# A helical minibinder against a MarR family regulator

The starting design was a 70-residue minibinder with two main helices and a loop-like tail. It had no reliably predicted position on its target, a MarR family winged helix-turn-helix transcriptional regulator from Pseudomonadota.

Target sequence: MSKHDPDPARGTPSPDGLPPTPPHSDRPTLNLTAPNRPAAIRTEPDPPSPASRPSPTTAALPGAGEGARGAAGHLGYLLRQAAHVFRQRIDQALGAIGLTAPQFSVLTMLAAYPGHSNADLARLALLTPQTMSVIVANLAAAGLIVARPHPVHGRIRRLALTEAGRSALAAAKTRVYALETALLGGLPETDEAVIRRWLAGVAAGAGSGAGETSDPD

Starting binder sequence: GLSAAERERLRREAEEEAWRLMDEFDRLYRRFEAVPDPGSPEGRRLHRQIDEVIDRLEEVPMYEDYPPLI

Backbone model:
């Protein structure tokens, strides 16, 4: 179990929306199933893009999926755009049942990792420790969790889901998983698996250590 | 004033300090829970050390609203 001394994560990257940079470090891998092929120089014309949107006097800003915002765009920009759209969709889906995305993340982590500290949960939910405390207070006020003082140290709180919290989490999961299913619709299972491996690897900071058989510890 | 780059550096340093203190809190809390008698000298020492870490967390500069973490 990963209970020992985790290094504190280096600080959260600034929320900097830098313009896309050119792709780098081509590894022209001979197993050419890598999902993220380097952005090719655009030599192939796409099907009939000029018919759909004339560009008058200055180049129009690209819409979603067009030009720099499309598959030929830089990977970091694609990732930021996708994350932004996903957050908006999650906010809409959860707002219908009175939850925010951070609240959903906290409820999910409490259900999945009972007995873990608030710091562990904040790290897993990608929240600062201070934001975690605000969310906990709001969830407790809404009756979705209980925060009981430690019997010997009153400044420590122990958190657990209430029955209402478990019900709200189940309703939220249904909406979020339906959204995720819709976003994955149409992809073959093999492509989905590649996407999942890549995202998990980026989040772990490993890059692409292609399966040196890590111990699954 | 500070330049924009200096403000960003200070913000990142504050966040790193908050995470470091949360890790320290976790270590102290695990030891505190393991003490058979919280009223023992070790239990009381750990109680004070936890209070000190909480105080330091409350002093970290904030970029969001900060109710008590714990």
């Amino acid at each position: 179990m990963s209970k020992h001394d985790p290094d504190p994560a280096r600080g959260t990257p600034s929320p900097d929306g830098l313009p896309p940079t050119p792709p780098h470090s081509d590894r022209p891998t001979l197993n050419l199933t890598a999902p993220n092929r380097p952005a090719a120089i655009r030599t192939e014309p796409d099907p009939p893009s000029p018919a759909s949107r004339p560009s008058p006097t200055t180049a129009a800003l690209p819409g979603a999926g067009e030009g720099a915002r499309g598959a030929a765009g830089h990977l970091g920009y694609l990732l930021r755009q996708a994350a932004h759209v996903f957050r908006q969709r999650i906010d809409q889906a959860l707002g219908a049942i009175g939850l925010t995305a951070p609240q959903f993340s906290v409820l999910t982590m409490l259900a999945a990792y009972p007995g873990h500290s608030n710091a562990d949960l904040a790290r897993l939910a990608l929240l600062t420790p201070q934001t975690m405390s605000v969310i906990v207070a709001n969830l407790a006020a809404a009756g979705l969790i209980v925060a009981r003082p430690h019997p010997v140290h009153g400044r420590i709180r122990r958190l657990a889901l209430t029955e209402a919290g478990r019900s709200a989490l189940a309703a939220a999961k249904t909406r979020v998983y339906a959204l995720e299913t819709a976003l994955l619709g149409g992809l073959p299972e093999t492509d989905e698996a590649v996407i999942r491996r890549w995202l998990a690897g980026v989040a772990a900071g490993a890059g692409s250590g292609a399966g040196e058989t890590s111990d699954p510890d | 004033g500070l330049s924009a780059a200096e403000r960003e550096r200070l913000r990142r340093e504050a966040e790193e300090e908050a995470w470091r203190l949360m890790d320290e809190f976790d270590r102290l809390y695990r030891r505190f829970e393991a003490v058979p008698d919280p009223g023992s000298p070790e239990g009381r020492r750990l109680h004070r050390q936890i209070d000190e870490v909480i105080d330091r967390l409350e002093e970290v500069p904030m970029y969001e609203d900060y109710p008590p973490l714990i």

Structures and outcomes were computed rather than measured, so every verdict on binding is a prediction from how a modelled interface scored. Each variant was made from, and compared with, the best design so far, called the baseline. All mutations were in the binder.

## The binder's helices and tail

The mutation p.Ile50Gln, in helix 2, scored below the baseline. It replaced a branched hydrocarbon with a polar amide. Neither design was placed reliably on the target, so contacts could not explain the loss.

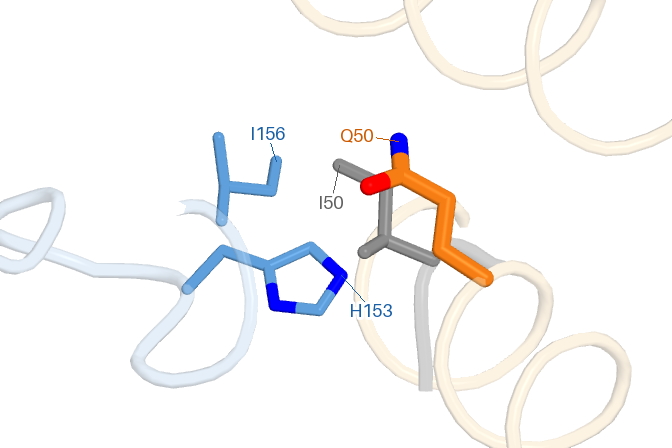
The p.Ile50Gln site, with the old side chain in gray, the new one in orange, and target His153 and Ile156 in blue. Dashes in these pictures mark polar contacts in a single prediction; only those that persist from model to model count as bonds in the text.

With p.Phe32Tyr, in helix 1, the modelled interface deteriorated. The ring gained only a hydroxyl, a group that is costly to bury without a partner, but the binder's placement remained too uncertain to test that explanation.

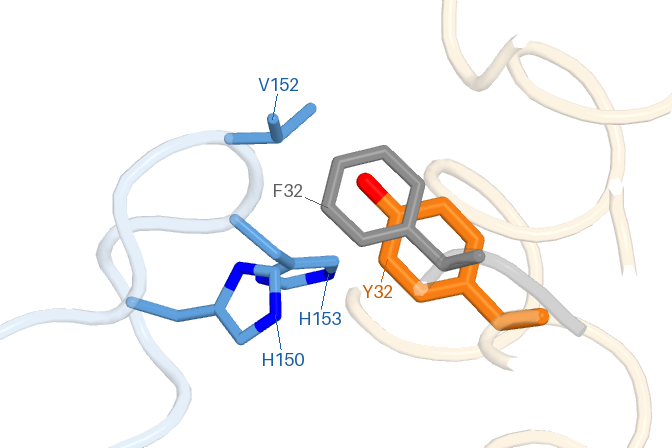
The p.Phe32Tyr site beside target His150, Val152 and His153.

In the tail, p.Tyr66Glu scored about level with the baseline and was not kept. Exchanging an aromatic ring for a carboxylate left the binder without a settled position.

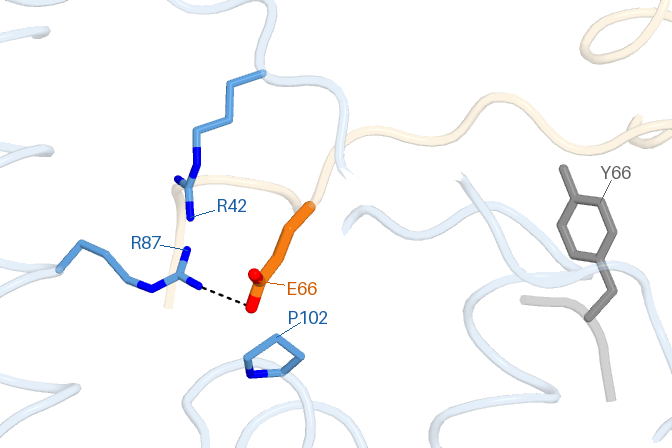
The p.Tyr66Glu site near target Arg42, Arg87 and Pro102, with the old binder overlaid on the new pose.

The helix 2 variant p.Asp51Glu scored below the baseline. It kept the negative charge and added one methylene of reach. No dependable contacts were available to account for the result.

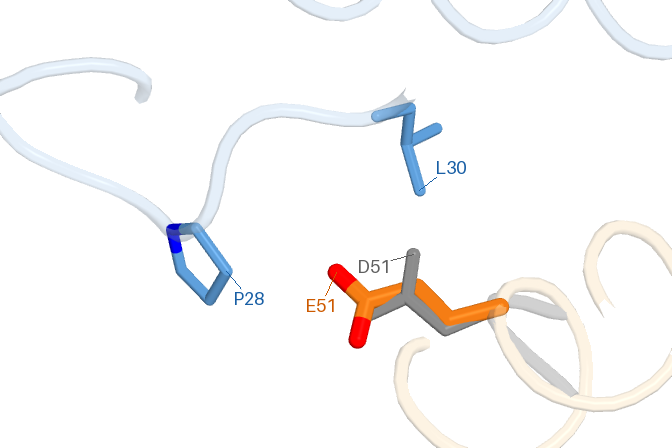
The p.Asp51Glu site near target Pro28 and Leu30, with the old binder overlaid on the new pose.

With p.His47Tyr, also in helix 2, the modelled interface improved, and this variant became the baseline. The binder now took a defined position, with its Tyr47 lying against His153 in a target loop and forming a backbone hydrogen bond with that residue. The larger ring and its hydroxyl plausibly offered a reach and surface that histidine lacked.

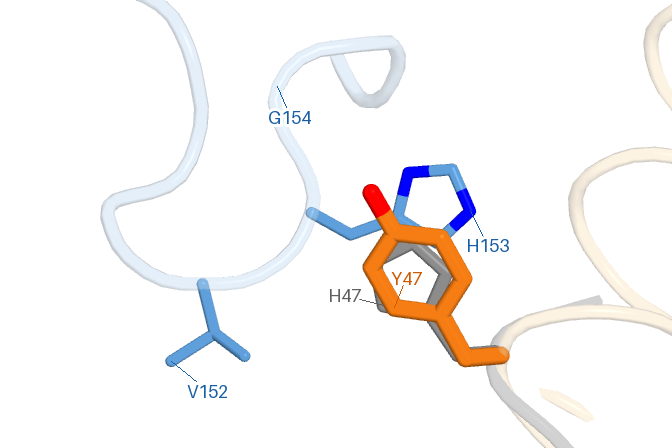
The p.His47Tyr site beside target Val152, His153 and Gly154, with the old binder overlaid on the new pose.

## Helix 1 and the acidic side of helix 2

The helix 1 combination p.Glu8Tyr/p.Glu15Trp/p.Met22Leu/p.Phe25Ile scored far below the baseline. Binder Glu8 had made no consistent contact, but Glu15 had rested on target Thr128, Met22 on target Ala119 and Pro129, and Phe25 on target Ile156. After the mutations, the binder could no longer be placed reliably. Reshaping so much of one face probably spoiled its fit, although no single mutation could be blamed.

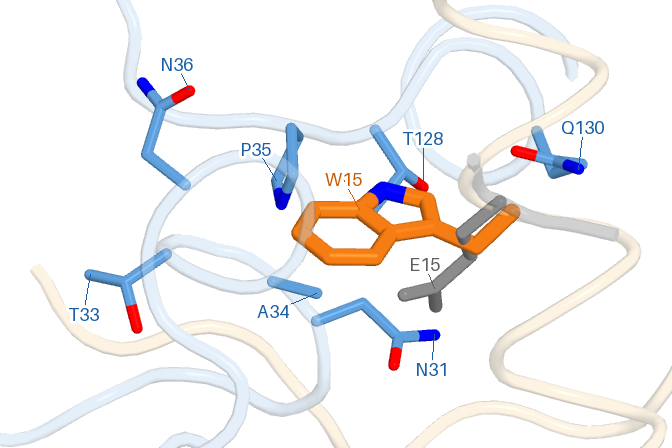
The p.Glu15Trp site near target Thr128, Gln130 and residues including Asn31 and Pro35, with the variant overlaid on the earlier pose.

The modelled interface deteriorated with p.Asp55Glu in helix 2. Binder Asp55 had formed a salt bridge with target Arg155, whereas glutamate only grazed that residue, and the binder shifted. Since the charge was unchanged, the extra length probably put the carboxylate in a poorer position.

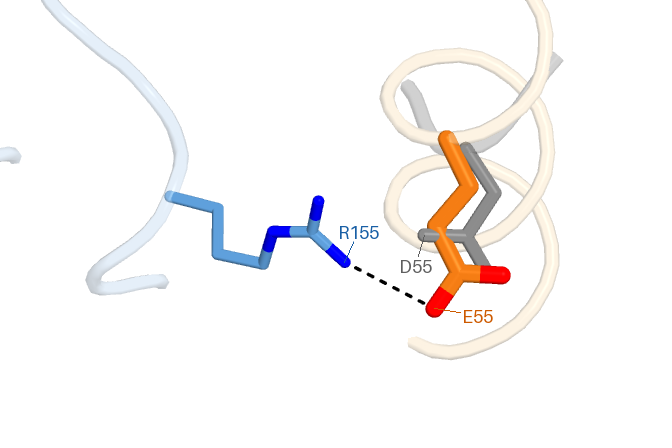
The p.Asp55Glu site beside target Arg155, with the old binder overlaid on the new pose.

The variant p.Phe32Arg scored far below the baseline. The helix 1 phenyl ring had nestled against target Val152 and His153, and with arginine the binder lost its defined placement. A flexible, charged side chain was probably a poor cover for this patch. Together with the earlier tyrosine result, this suggested a preference for a wholly nonpolar ring.

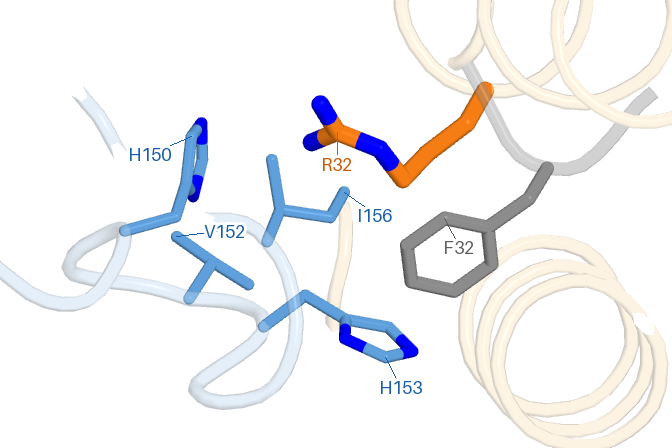
The p.Phe32Arg site among target His150, Val152, His153 and Ile156.

One helical turn away, p.Tyr29Ala scored far above the baseline and was carried forward with Tyr47. Binder Tyr29 had leaned on target His150 and Ile156, while alanine only brushed target Ile156 and Arg158. The binder shifted and gained packing elsewhere: Met22 against target Asn118, Phe32 against target Ile156, and Glu33 against target His150, although Glu33 lost its hydrogen bond to that histidine.

The tyrosine may have acted as a wedge that kept its neighbours from settling. A side chain can make contacts of its own and still limit the fit of the whole helix.

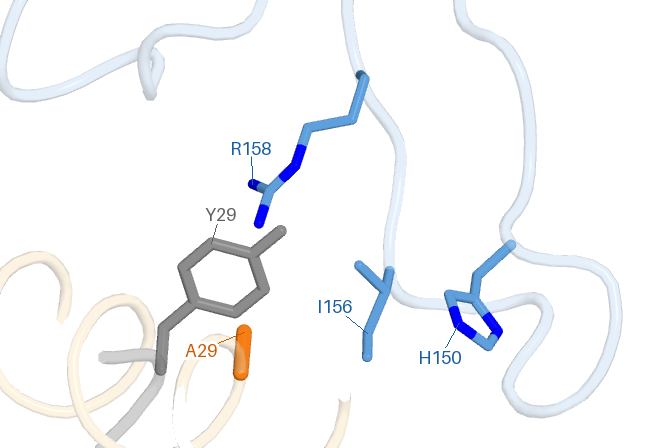
The p.Tyr29Ala site beside target His150, Ile156 and Arg158.

## The target loop around His153 and Arg155

With p.Ile54Lys, in helix 2, the modelled interface deteriorated sharply. Isoleucine had lain against target Arg155, but lysine found no lasting partner. The binder moved, and although its Phe32 gained contact with target His150, its Asp51 lost a hydrogen bond to target His153. Replacing a nonpolar support with a positive charge beside an arginine was a likely cause.

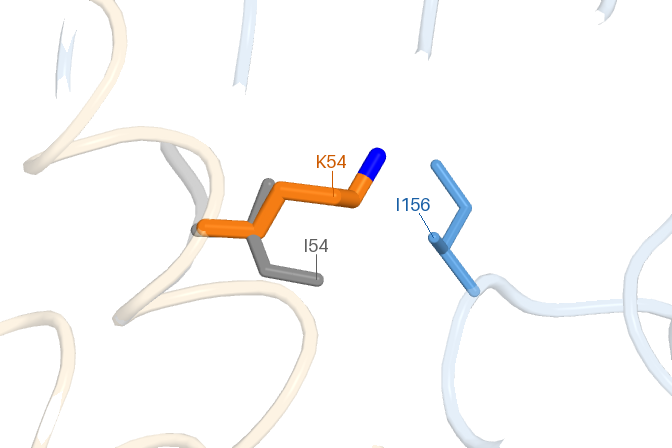
The p.Ile54Lys site near target Ile156, with the old binder overlaid on the new pose.

The variant p.Tyr47Met scored far below the baseline. Methionine retained both the packing and the backbone hydrogen bond with target His153, so those contacts did not explain the loss. The binder did shift, and a flexible thioether may have positioned it less well than a rigid phenol ring.

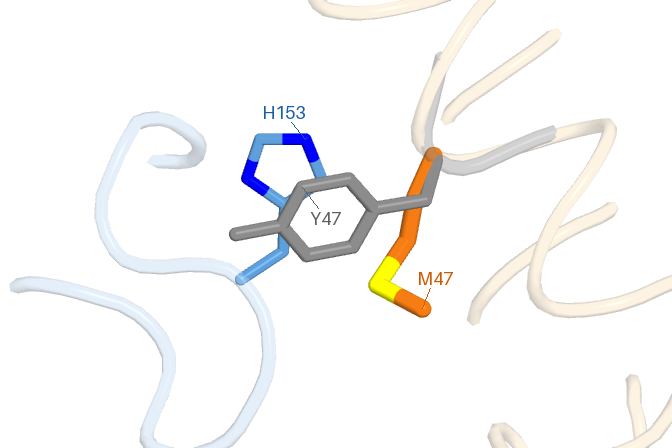
The p.Tyr47Met site beside target His153, with the old binder overlaid on the new pose.

## The binder's tail and the target's helices

In the tail, p.Tyr63Asp left the modelled interface about as good as before, and the baseline was retained. Neither side chain touched the target consistently. The binder shifted, bringing its Ala29 against target Ile156 and its Phe32 against target His150, without a net benefit.

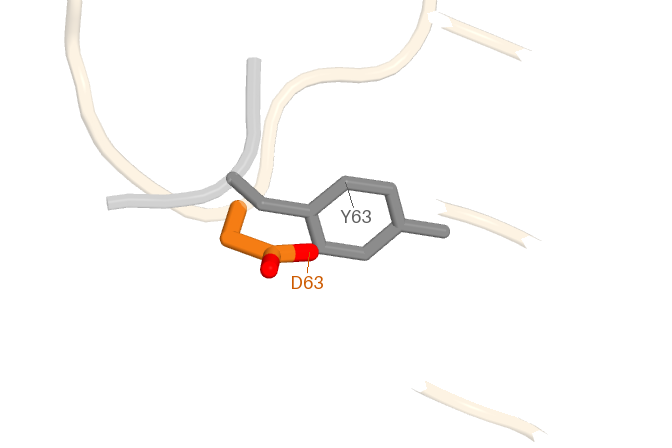
The p.Tyr63Asp site, with the old binder overlaid on the new pose and no target residue near enough to draw.

The combination p.Glu8Ala/p.Trp19Phe/p.Ile50Val/p.Tyr63Asp scored above the baseline, and all four mutations were carried forward. Binder positions 8 and 63 had no regular target partner before or after. In helix 1, Phe19 kept tryptophan's contacts with target Ala119, Ala122, Arg123 and Pro129, but not with Thr128. In helix 2, Val50 met target His153 and Ile156, as isoleucine had.

Elsewhere, binder Asp26 exchanged a hydrogen bond to target Ser117 for packing against it, gained a salt bridge with target Arg158, and escaped the like charge of target Asp120. Binder Asp23 came close to that aspartate instead. The smaller hydrophobic side chains may have allowed better charge pairing overall, but no mutation could be credited individually. Only p.Tyr63Asp had been tried alone, with little effect.

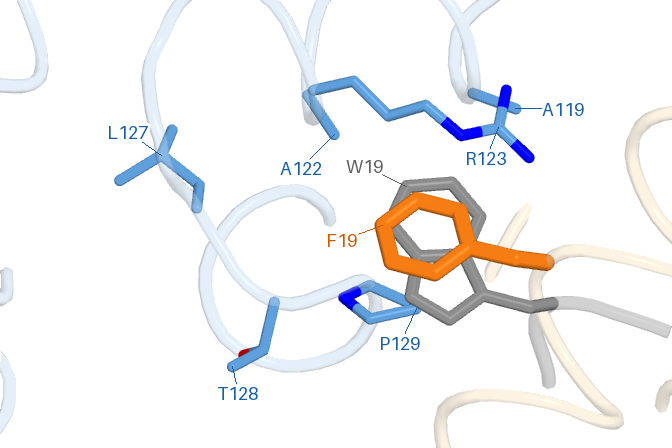
The p.Trp19Phe site among target Ala119, Ala122, Arg123, Leu127, Thr128 and Pro129.

## The target surface from His150 to Arg158

With p.Tyr47Leu, the modelled interface deteriorated greatly. In this baseline, binder Tyr47 touched target Val152 as well as His153. Leucine kept only the packing against His153, without the backbone hydrogen bond, and binder Phe32 and Val50 both lost contact with that histidine. Given the histidine and methionine results, neither aromaticity nor hydrophobicity alone seemed sufficient here, and tyrosine's particular size and shape probably mattered.

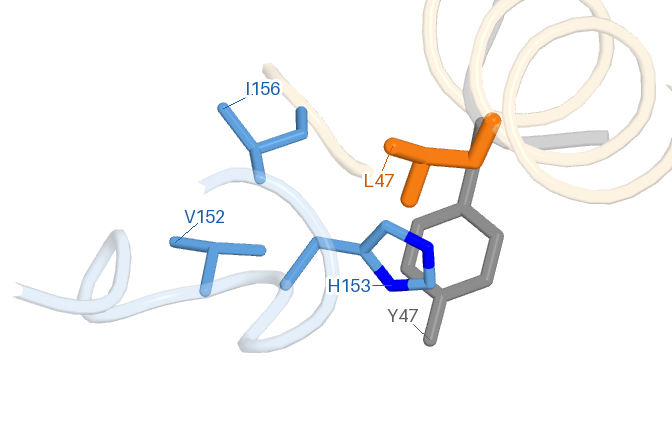
The p.Tyr47Leu site beside target Val152, His153 and Ile156.

The variant p.Asp26Leu/p.Tyr47Ile/p.Glu58Asn/p.Glu64Ser scored far below the baseline and had no dependable placement. It removed the tyrosine along with the carboxylates of binder Asp26 and Glu58, which had paired with target Arg158 and Arg155, respectively. Glu64, in the tail, had lacked a stable partner. Earlier variants made the loss of Tyr47 a suspect, but its effect could not be separated from the others.

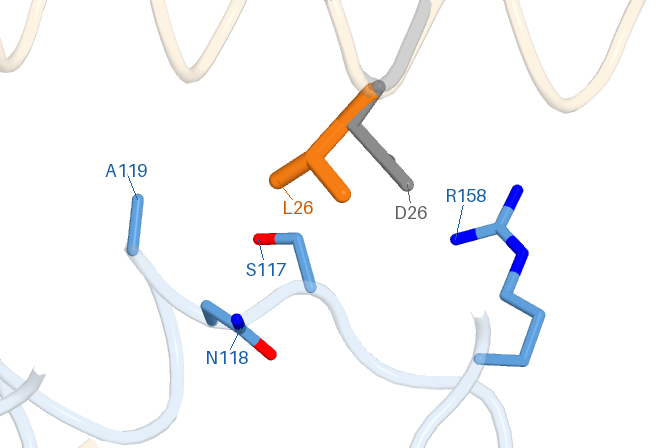
The p.Asp26Leu site near target Ser117, Asn118, Ala119 and Arg158, with the variant overlaid on the earlier pose.

For p.Val50Arg, the modelled interface deteriorated severely. Valine had been tucked against target His153 and Ile156, and with arginine the binder's position became uncertain. This site probably could not accommodate a long, charged side chain. The earlier glutamine result was also consistent with a preference for nonpolar residues.

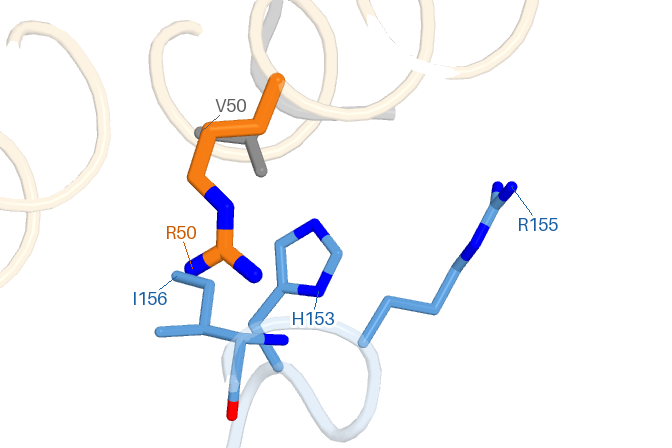
The p.Val50Arg site beside target His153, Arg155 and Ile156, with the variant overlaid on the earlier pose.

The combination p.Ala18Tyr/p.Arg30Gln/p.Phe32Thr/p.Asp51Tyr scored far below the baseline. Binder Ala18 had sat against target Pro129, and binder Arg30 had hydrogen-bonded to the backbone of target Gly115, despite the nearby positive charge of target Arg158. Binder Phe32 had covered target His150, Val152, His153 and Ile156, while binder Asp51 had made a hydrogen bond to target His153 and a salt bridge with target Arg155.

No reliable placement survived. Added bulk at positions 18 and 51, the lost ring at 32 and altered polar contacts could all have contributed.

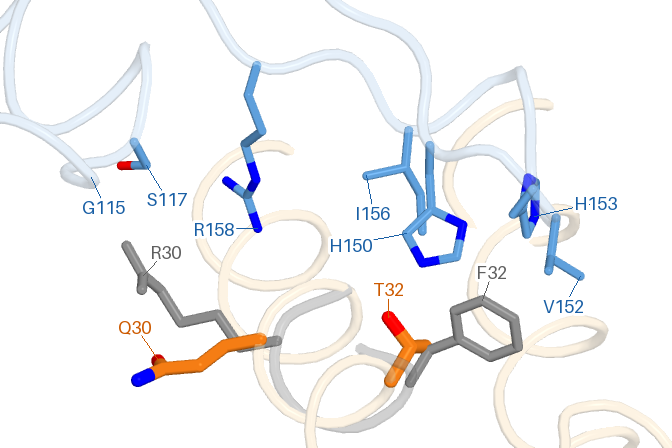
The p.Phe32Thr and p.Arg30Gln sites near target Gly115, His150, Val152, His153, Ile156 and Arg158, with the variant overlaid on the earlier pose.

## The whole interface

The best design carried p.Glu8Ala/p.Trp19Phe/p.Tyr29Ala/p.His47Tyr/p.Ile50Val/p.Tyr63Asp. It scored far above the starting design, and its interface was predicted with confidence.

Final binder sequence: GLSAAERARLRREAEEEAFRLMDEFDRLARRFEAVPDPGSPEGRRLYRQVDEVIDRLEEVPMDEDYPPLI

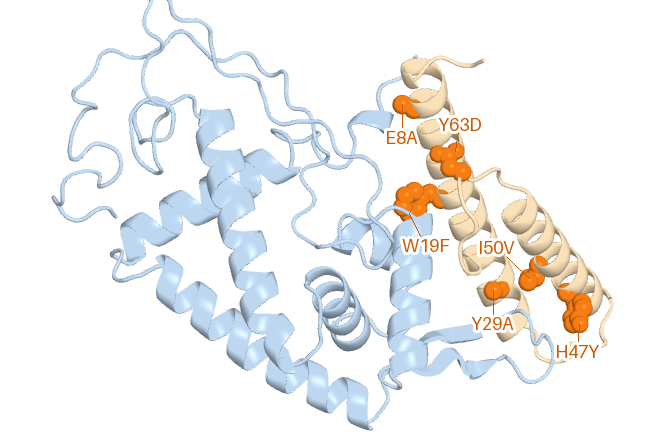
The final complex, with the target in pale blue, the binder in pale orange, and side chains that differ from the start as orange spheres.

The predictions favored a close, largely nonpolar fit around target Val152, His153 and Ile156. On the binder, this meant tyrosine at 47, phenylalanine at 32, a branched hydrophobic residue at 50, and a small residue at 29 that apparently let its neighbours settle. Target Arg155 was met by binder Ile54 and the carboxylates of Asp51, Asp55 and Glu58, with aspartate preferred to glutamate at 51 and 55. Binder Asp26 and Glu33 paired with target Arg158.

A second patch placed binder Ala18, Phe19 and Met22 against the target helices around Ala119 and Pro129, while the tail reached target Gln130, Ser133 and Val134. The variants gave less direct evidence about what these positions needed.

The predictions disfavored positive charge at binder positions 32, 50 and 54, a bulky ring at 29, and aliphatic substitutes for Tyr47.